# Designing an antibody Fv against primosomal replication protein N

The starting design is an antibody Fv that sits across several strands and a loop of its target, primosomal replication protein N from Pseudomonadota. All structures and binding outcomes here are computed predictions, not measurements.

Target sequence: MNQEEAAENPNKFGEAGKAGENQFNLTAILVAKSILRYTPAGLPICEFELEHESEQLEASKPRMVKCTVSAVALGVAANQVNGLEVGSLKNWSGFIALRSHKSKSLRFHVCAVREC

Starting design: VH: QVQLVESGGGVVRPGRSLRLSCAASGFTVSDSDMNWVRQAPGKGLEWVAYILYEDDGTYYRDSVKGRFTISRDDSKNTLYLQMNSLRTEDTAVYYCARDVLTYDINTGKHESDVVWGLGTTVTVSS VL: DIVMTQSPLSLSVTPGEPASISCRSSQSLLSSDGLNQLDWYLQKPGHSPQLLIYLASNRASGVPDRFSGSGSGTEYTLKISRVEAEDVGVYYCMQHPELPLTFGQGTKLEIK

Co-folded model of the target and the binder:
């Protein structure tokens, strides 16, 4: 690992492909989206809210799950979300991260959106 | 009214540290992407760092990476630049800036909302 | 890094006459969204920079219509149709598409 890049980069879990799995997939309805904005480096970014409802097995017992997930997309994914109508049901995939270093709240970083 | 006011500049010797502050009014710093830009005496503008909305990412020019840290304190509505291991080439006026570009799909229009602070001077000399 | 090259670096203009400043980038500033992500700033003497033009051709709020921007890809131009005394200062172009964010060297505009 390069000394400076490794020390400054969020690579503390090792090399690419061995950094640990962080894959989050959710079937959800788009219930709100922000205006599309651009990062200072000109990259499109869109923040949005997803609503999920399903029945899951937990310890072999069914339970209902209903939640709202705060999400963000950058680049191509941001443009895709910006073009969706509120109420759209999709399969969302990406990874999770903290909203900020000071927060325990999570945010879903969406990398891909697919039809159900 | 939207305003940014920098402070914390001064004269220091190489190797020392300073923390710059940028107090915001008229908007919430934690809801904006924020920048530091500097200008050496008699020279042009040079981008230093930015922090994305909600602290999701910080980015630095190579010459300050590892020495400078951009951050903000939501309770004080203030952006910071911690500058360690200062060098003579860091001598400049330092500006904070809010630079927000949006696109409204309903109107088809982009809108830019840019505010620069007044600047604070950092002099690094022996 | 994207290198931004301005021309001329200094410009002396008679009040009421036009002025033109060019900015060339070492790489295209056209985003995948079809946006020319190039801004123009004016820094008046003793002041912080102020935005004039964003996305190559859009005037910022409060900027007089005598300022116009044009260009795409790697070639951009700022024009002032009739220079006023208040237009004195240093003009910078700035690119967004690639880190580090970079500015041109500046063009100093003076009144003859």
């Amino acid at each position: 690992m390069n000394q400076e890049e490794a020390a400054e980069n969020p690579n503390k879990f090792g090399e690419a492909g061995k950094a640990g799995e962080n894959q989050f997939n959710l079937t959800a309805i788009l219930v709100a989206k922000s205006i599309l904005r651009y990062t200072p480096a000109g990259l499109p970014i869109c923040e949005f809210e997803l609503e999920h409802e399903s029945e899951q097995l937990e310890a072999s017992k069914p339970r209902m799950v209903k939640c709202t997930v705060s999400a963000v997309a950058l680049g191509v994914a941001a443009n895709q979300v910006n073009g969706l109508e509120v109420g759209s049901l999709k399969n969302w995939s990406g990874f999770i991260a903290l909203r900020s270093h000071k927060s325990k709240s999570l945010r879903f970083h969406v990398c891909a959106v697919r039809e159900c | 009214q939207v305003q940014l006011v920098e402070s914390g500049g001064g004269v220091v010797r190489p190797g020392r540290s300073l923390r710059l502050s940028c107090a915001a009014s008229g908007f919430t710093v934690s809801d904006s992407d924020m920048n530091w830009v500097r200008q050496a005496p008699g020279k042009g503008l040079e981008w230093v760092a930015y922090i994305l909305y909600e602290d999701d990412g910080t980015y630095y020019r190579d010459s300050v990476k590892g020495r400078f840290t951009i951050s903000r304190d939501d309770s004080k509505n203030t952006l910071y630049l911690q500058m360690n291991s200062l060098r003579t080439e860091d001598t400049a006026v330092y500006y904070c800036a809010r630079d927000v570009l949006t696109y409204d799909i309903n109107t088809g229009k982009h809108e830019s909302d840019v505010v620069w602070g007044l600047g604070t001077t950092v002099t690094v000399s022996s | 890094d994207i290198v931004m090259t301005q021309s001329p670096l200094s410009l002396s203009v008679t009040p009421g006459e036009p002025a033109s400043i060019s900015c060339r980038s070492s790489q295209s500033l056209l985003s995948s969204d079809g946006l020319n992500q190039l801004d123009w700033y004016l820094q008046k003497p003793g002041h912080s920079p102020q935005l004039l033009i964003y996305l190559a051709s859009n005037r910022a709020s409060g900027v007089p219509d005598r300022f116009s921007g044009s260009g795409s890809g790697t070639e951009y131009t700022l024009k002032i149709s009739r220079v006023e005394a208040e237009d004195v200062g240093v003009y910078y172009c700035m690119q967004h598409p690639e880190l580090p964010l970079t500015f041109g060297q500046g063009t100093k505009l003076e009144i003859k």

Residues are numbered sequentially along each chain, not by an antibody scheme. The interface centres on target Ile35 to Gly42. Heavy-chain CDR-H3 pairs with the backbone of target Leu36 and Tyr38, both chains surround target Pro40, and CDR-H2 reaches target Glu47 and Arg107. Each variant is built on the best design so far, called the parent, and compared with it.

## 1. Heavy-chain Glu54Val

Glu54 in CDR-H2 forms a salt bridge with target Arg107. How does binding fare with valine here?

Prediction: Greatly improved, and this variant becomes the parent. Val54 rests against target Ile45 and Glu47, and its backbone hydrogen-bonds to Arg107. Heavy-chain Asp31 gains a backbone hydrogen bond to target Arg37. Valine probably suits the nonpolar Ile45 while removing a negative charge near Glu47.

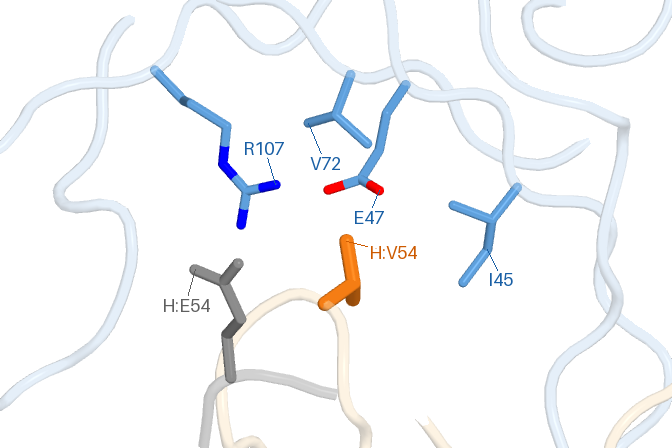
Heavy-chain Glu54Val, with the old binder laid onto the new pose, the old side chain in gray, the new in orange, and target Ile45, Glu47, Val72 and Arg107 in blue. These views use one predicted model apiece and draw its polar contacts as dashes; the text counts only contacts that most of the models share.

## 2. Heavy-chain Ser32Tyr and light-chain Gln37Met

Heavy-chain Ser32 in CDR-H1 grazes target Arg37. Light-chain Gln37 in CDR-L1 lies against target Gly42 and hydrogen-bonds to its backbone. Do these replacements weaken or strengthen the grip?

Prediction: They strengthen it, and both carry forward. Tyr32 still only grazes the target. Met37 gives up the hydrogen bond but contacts target Tyr38 as well as Gly42, and light-chain Leu101 reaches target Ala41. Added nonpolar contact may help, though neither replacement is tested alone.

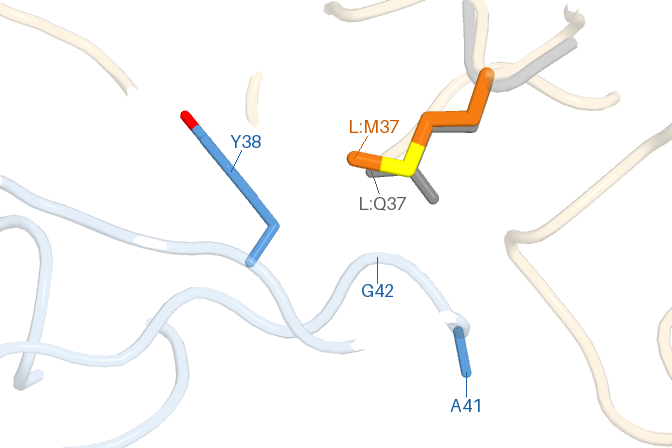
Light-chain Gln37Met beside target Tyr38, Ala41 and Gly42.

## 3. Heavy-chain Asp99Thr

Asp99 in CDR-H3 makes only glancing contact with target Pro40. With threonine, is binding tightened or loosened?

Prediction: Tightened, by the look of it, giving a new parent. Thr99 touches Pro40 just as lightly, so the contacts do not explain the gain. One possibility is that a neutral residue is easier to bury near the proline ring.

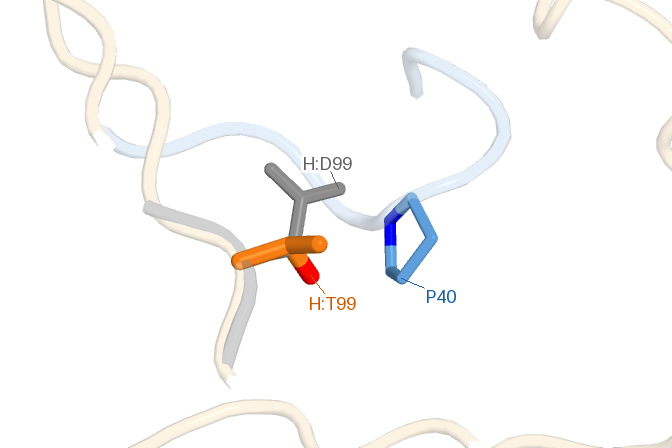
Heavy-chain Asp99Thr near target Pro40, with the old binder laid onto the new pose.

## 4. Light-chain Met37Phe and Leu99Asp

Met37 rests on target Gly42, and Leu99 in CDR-L3 on target Ala41. What effect on binding is expected from this pair?

Prediction: Essentially none, so the parent stays. Phe37 contacts target Tyr38 and Gly42, while Asp99 hardly reaches Ala41. Both positions may be tolerant, or a gain may offset a loss.

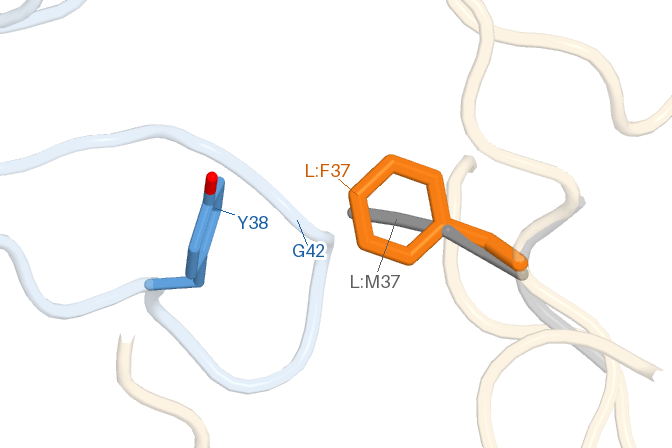
Light-chain Met37Phe beside target Tyr38 and Gly42.

## 5. Heavy-chain Tyr59Trp and light-chain Leu101Phe

Heavy-chain Tyr59 in CDR-H2 brushes target Glu8, and light-chain Leu101 in CDR-L3 lies against target Pro40. Does this variant retain less affinity than the parent?

Prediction: No, it retains about the same, and is set aside. Trp59 contacts target Gln3 and hydrogen-bonds to the backbone of Met1. Phe101 covers target Pro40 and Ala41, and Ala41 gains contact with light-chain Met37 while losing light-chain Leu99. The larger rings seem to rearrange contacts without net benefit.

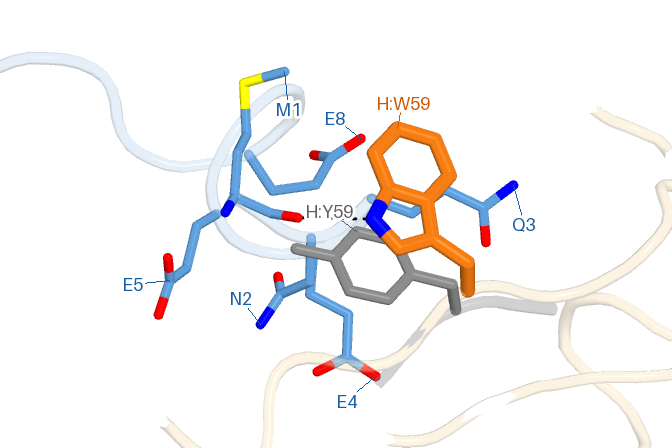
Heavy-chain Tyr59Trp near target Met1, Gln3, Glu8 and their neighbours.

## 6. Heavy-chain Tyr53Gly, Val54Glu and Ile105Pro, and light-chain Asp33Asn

In CDR-H2, Tyr53 lies against target Arg37 and Glu47, hydrogen-bonding to the latter, while Val54 contacts target Ile45 and Arg107. Ile105 in CDR-H3 touches target Asn82, and light-chain Asp33 in CDR-L1 hydrogen-bonds to target Asn79. Does this variant bind more tightly than the parent?

Prediction: No; binding is far weaker, and the parent stays. Gly53 scarcely reaches Arg37, Glu54 puts a like charge beside Glu47, and Pro105 has no stable contact. Asn33 hydrogen-bonds to target Tyr38 and Asn79, and several surrounding contacts shift. Lost packing and charge repulsion are likely causes, the latter consistent with variant 1, but the individual costs cannot be separated.

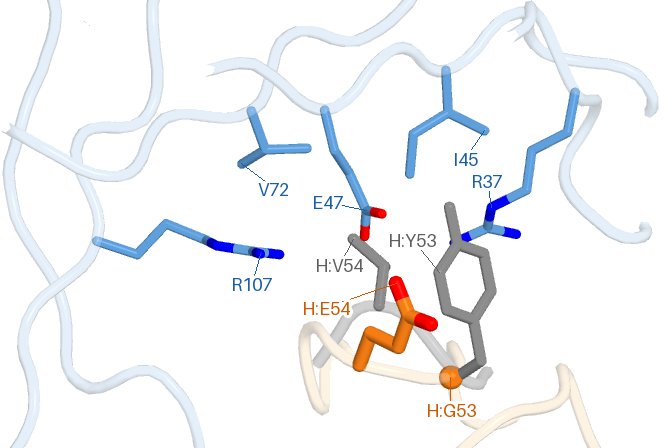
Heavy-chain Val54Glu and Tyr53Gly among target Arg37, Ile45, Glu47, Val72 and Arg107.

## 7. Light-chain Leu99Ser

Leu99 sits against target Ala41. What is the binding outcome with a small, polar serine?

Prediction: Essentially unchanged, and leucine stays. Ser99 only skims Ala41, which suggests that the leucine contact contributes little.

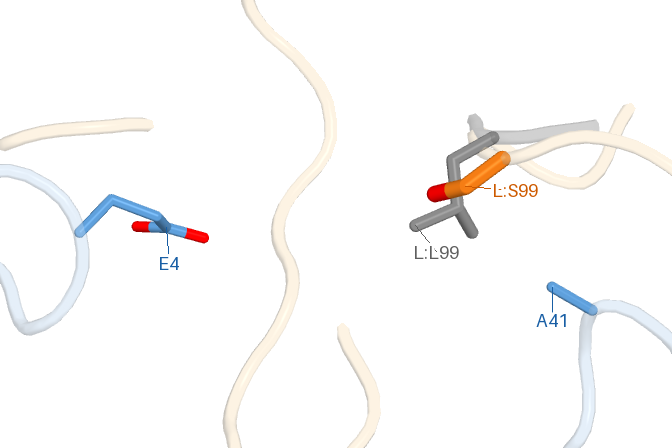
Light-chain Leu99Ser near target Glu4 and Ala41.

## 8. Heavy-chain Asp33Glu

In the parent, this CDR-H1 aspartate presses against target Pro40. Does glutamate weaken or strengthen the grip?

Prediction: It weakens it and is dropped. Glu33 still contacts Pro40, and heavy-chain Val54 now reaches target Val72, so the contacts offer no clear cause. With the charge unchanged, the longer side chain may simply fit less well.

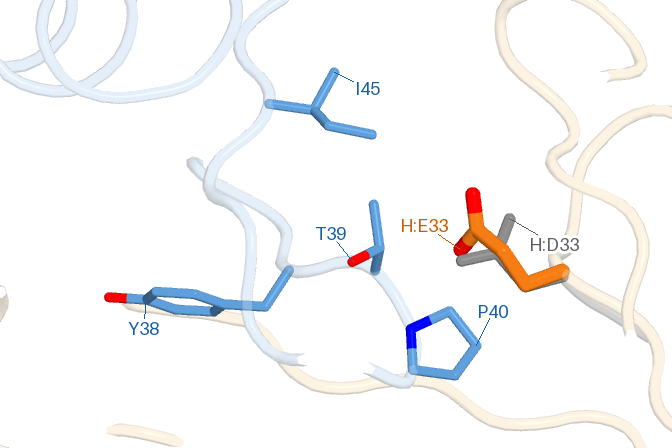
Heavy-chain Asp33Glu beside target Tyr38, Thr39, Pro40 and Ile45.

## 9. Heavy-chain Asp33Trp and Leu101Tyr

Asp33 contacts target Pro40. Leu101 in CDR-H3 lies against target Tyr38, and their backbones hydrogen-bond. With aromatic residues at both positions, is binding tightened or loosened?

Prediction: Greatly loosened, it appears, so the parent stays. The variant cannot be placed reliably on the target, leaving its contacts unknown. The bulky rings may crowd the centre of the interface, and either or both could be responsible.

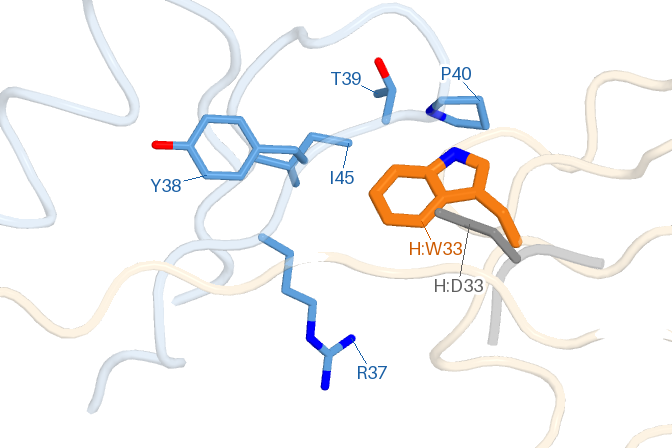
Heavy-chain Asp33Trp with target Arg37, Tyr38, Thr39, Pro40 and Ile45.

## 10. Light-chain Pro97Ile

Pro97 in CDR-L3 lightly brushes target Ala41. What is the expected effect of isoleucine on binding?

Prediction: No appreciable effect, and the parent is kept. Ile97 is just as peripheral. Elsewhere, light-chain His96 gains a hydrogen bond between its backbone and that of target Gly42, and heavy-chain Tyr50 and Val54 reach target Ala41 and Glu47 respectively. These adjustments apparently add little.

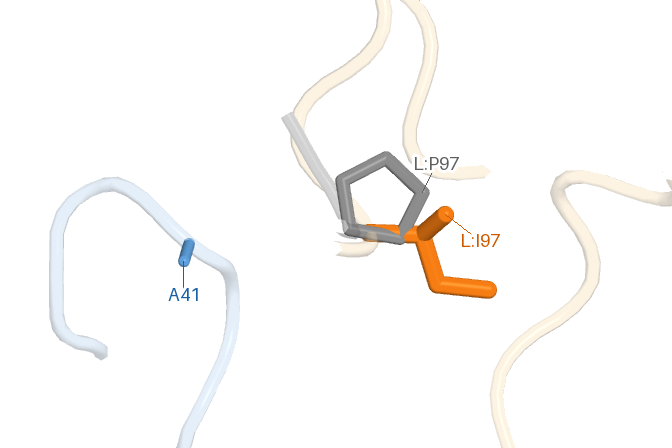
Light-chain Pro97Ile near target Ala41.

## 11. Heavy-chain Tyr50Lys

Tyr50 in CDR-H2 rests against target Pro40. Does the lysine variant retain less affinity than the parent?

Prediction: Yes, far less, so tyrosine stays. Lys50 still touches Pro40, light-chain His96 closes on it, and heavy-chain Val100 reaches target Arg37. However, heavy-chain Asp33 loses Pro40, heavy-chain Leu52 loses target Thr39, and heavy-chain Tyr53 loses its hydrogen bond to target Glu47. Aromatic rings pack well against proline, and a flexible, charged lysine probably supports this patch poorly.

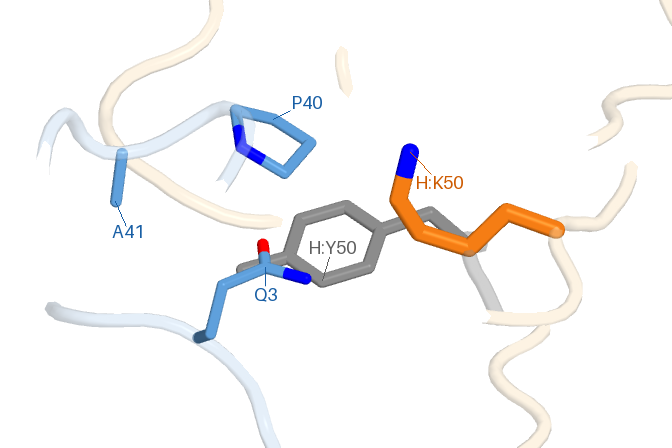
Heavy-chain Tyr50Lys beside target Gln3, Pro40 and Ala41.

## 12. Heavy-chain Val54Leu

Val54 touches target Ile45, and its backbone hydrogen-bonds to target Arg107. Does the leucine variant bind more tightly than the parent?

Prediction: No, binding is essentially unchanged, and valine stays. Leu54 keeps those contacts and also packs against target Glu47, Val72 and Arg107. The site seems to have room for a larger nonpolar residue without necessarily rewarding it.

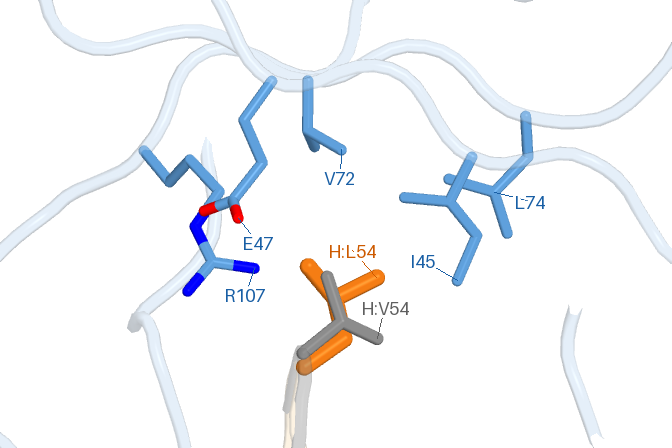
Heavy-chain Val54Leu among target Ile45, Glu47, Val72, Leu74 and Arg107.

## 13. Heavy-chain Thr99Asp and light-chain Asp33Asn

Heavy-chain Thr99 grazes target Pro40, and light-chain Asp33 hydrogen-bonds to target Asn79. How does binding respond to these replacements?

Prediction: It is impaired, and neither is kept. Asn33 preserves the hydrogen bond, while Asp99 now presses against Pro40. Restoring aspartate undoes the favorable change in variant 3, so charge beside the proline is a plausible cause, although Asn33 may contribute.

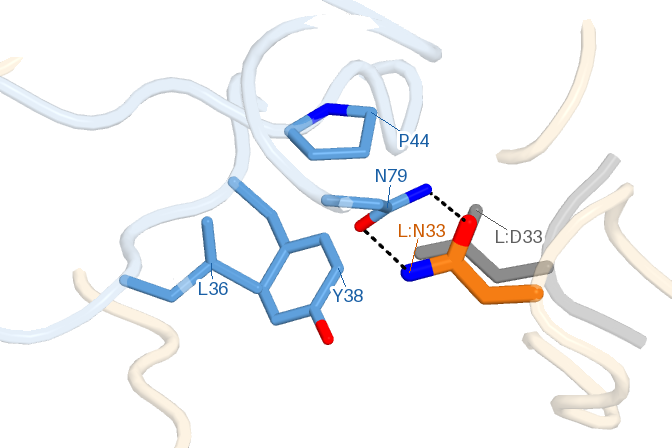
Light-chain Asp33Asn near target Leu36, Tyr38, Pro44 and Asn79.

## 14. Heavy-chain Leu101Val

Leu101 meets target Tyr38 through both packing and backbone pairing. Does valine weaken or strengthen the grip?

Prediction: It weakens it, so leucine stays. Val101 keeps both kinds of contact, leaving the loss without an obvious explanation. Its shorter, beta-branched side chain may cover the tyrosine less fully.

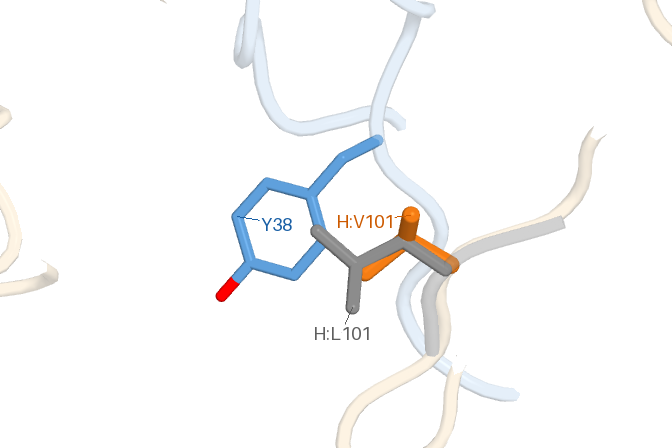
Heavy-chain Leu101Val beside target Tyr38.

## 15. Heavy-chain Tyr53Phe and Tyr59Asn

Tyr53 lies against target Arg37 and Glu47 and hydrogen-bonds to Glu47, while Tyr59 just reaches target Glu8. With these replacements, is binding tightened or loosened?

Prediction: Seemingly neither, and the parent stays. Phe53 keeps the packing without the hydrogen bond, and Asn59 makes no lasting contact. The ring at position 53 probably matters more than its hydroxyl.

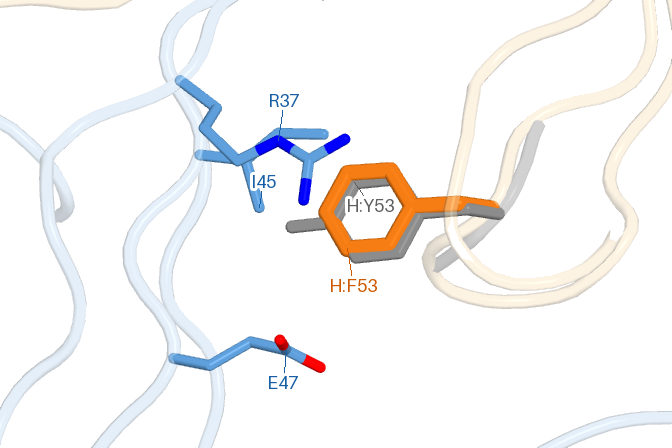
Heavy-chain Tyr53Phe beside target Arg37, Ile45 and Glu47.

## 16. Heavy-chain Val54Ile and light-chain His96Arg, Pro97Ile and Leu99Asp

Heavy-chain Val54 contacts target Ile45 and Arg107. In CDR-L3, His96 skims target Pro40 to Gly42, Pro97 brushes target Ala41, and Leu99 rests against that alanine. What is the expected effect of this combination?

Prediction: It is expected to enhance binding, and all four replacements carry forward. Ile54 packs against target Ile45, Glu47, Val72 and Arg107, keeping its backbone hydrogen bond. Arg96 hydrogen-bonds to the backbone of target Thr39 and Pro40, and its own backbone pairs with Gly42. Ile97 and Asp99 only graze Ala41, and heavy-chain Asp56 loses a hydrogen bond to target Ser100.

Arginine is well suited to donating hydrogen bonds to a loop's exposed carbonyls. That is a plausible source of the gain, since earlier variants carrying Ile97, Asp99 or a larger nonpolar residue at these positions score about level with their parent. Neither Arg96 nor Ile54 is tested alone, however, so the credit belongs to the combination.

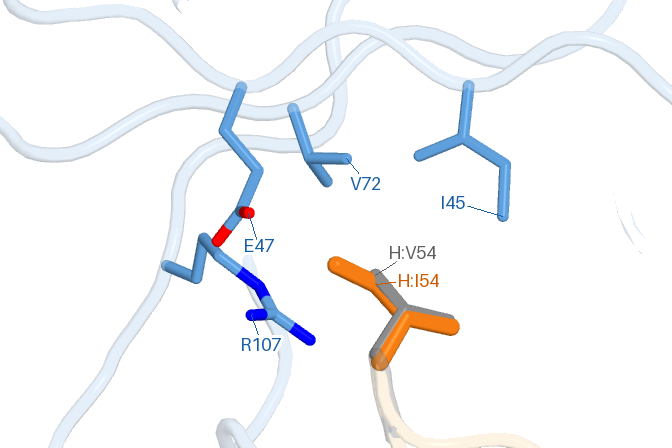
Heavy-chain Val54Ile among target Ile45, Glu47, Val72 and Arg107.

## Which design comes out best?

Variant 16 does, with a confidently modelled interface and far better predicted binding than the start. It carries heavy-chain Ser32Tyr, Glu54Ile and Asp99Thr, and light-chain Gln37Met, His96Arg, Pro97Ile and Leu99Asp.

Final design: VH: QVQLVESGGGVVRPGRSLRLSCAASGFTVSDYDMNWVRQAPGKGLEWVAYILYIDDGTYYRDSVKGRFTISRDDSKNTLYLQMNSLRTEDTAVYYCARTVLTYDINTGKHESDVVWGLGTTVTVSS VL: DIVMTQSPLSLSVTPGEPASISCRSSQSLLSSDGLNMLDWYLQKPGHSPQLLIYLASNRASGVPDRFSGSGSGTEYTLKISRVEAEDVGVYYCMQRIEDPLTFGQGTKLEIK

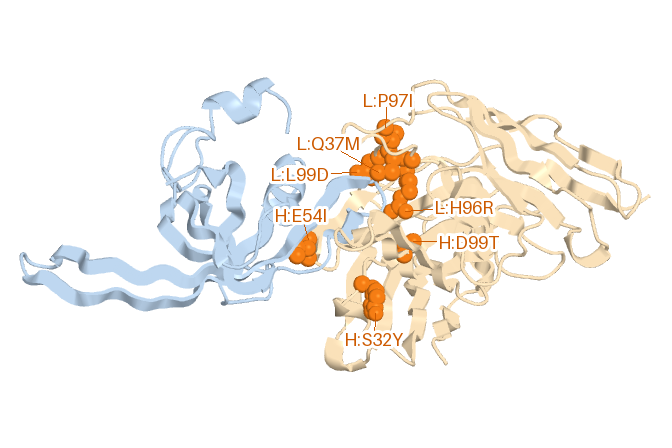
The whole final complex, with the target in pale blue, the binder in pale orange, and side chains that differ from the start as orange spheres.

## What does this target want from a binder?

The predictions favor a close fit around target Tyr38 and Pro40. In the heavy chain, Leu101 and Tyr103 pair with the target's backbone, with leucine preferred to valine at 101. Around Pro40, the favored heavy-chain residues are an aromatic Tyr50, a short Asp33 and a neutral Thr99.

Near target Ile45 and Glu47, they favor a ring at heavy-chain 53 and a branched nonpolar residue at 54. The best design also meets the target's Thr39 to Gly42 stretch with light-chain Met37 and Arg96, each introduced alongside other replacements. Heavy-chain 59 and light-chain 97 and 99 appear tolerant.

In the heavy chain, the predictions argue against acidic residues at 54 and 99, lysine at 50, glutamate at 33, and large aromatics at 33 and 101 together. Extra contacts alone do not reliably improve predicted binding, and even a salt bridge can be worth trading for a side chain that better suits its surroundings.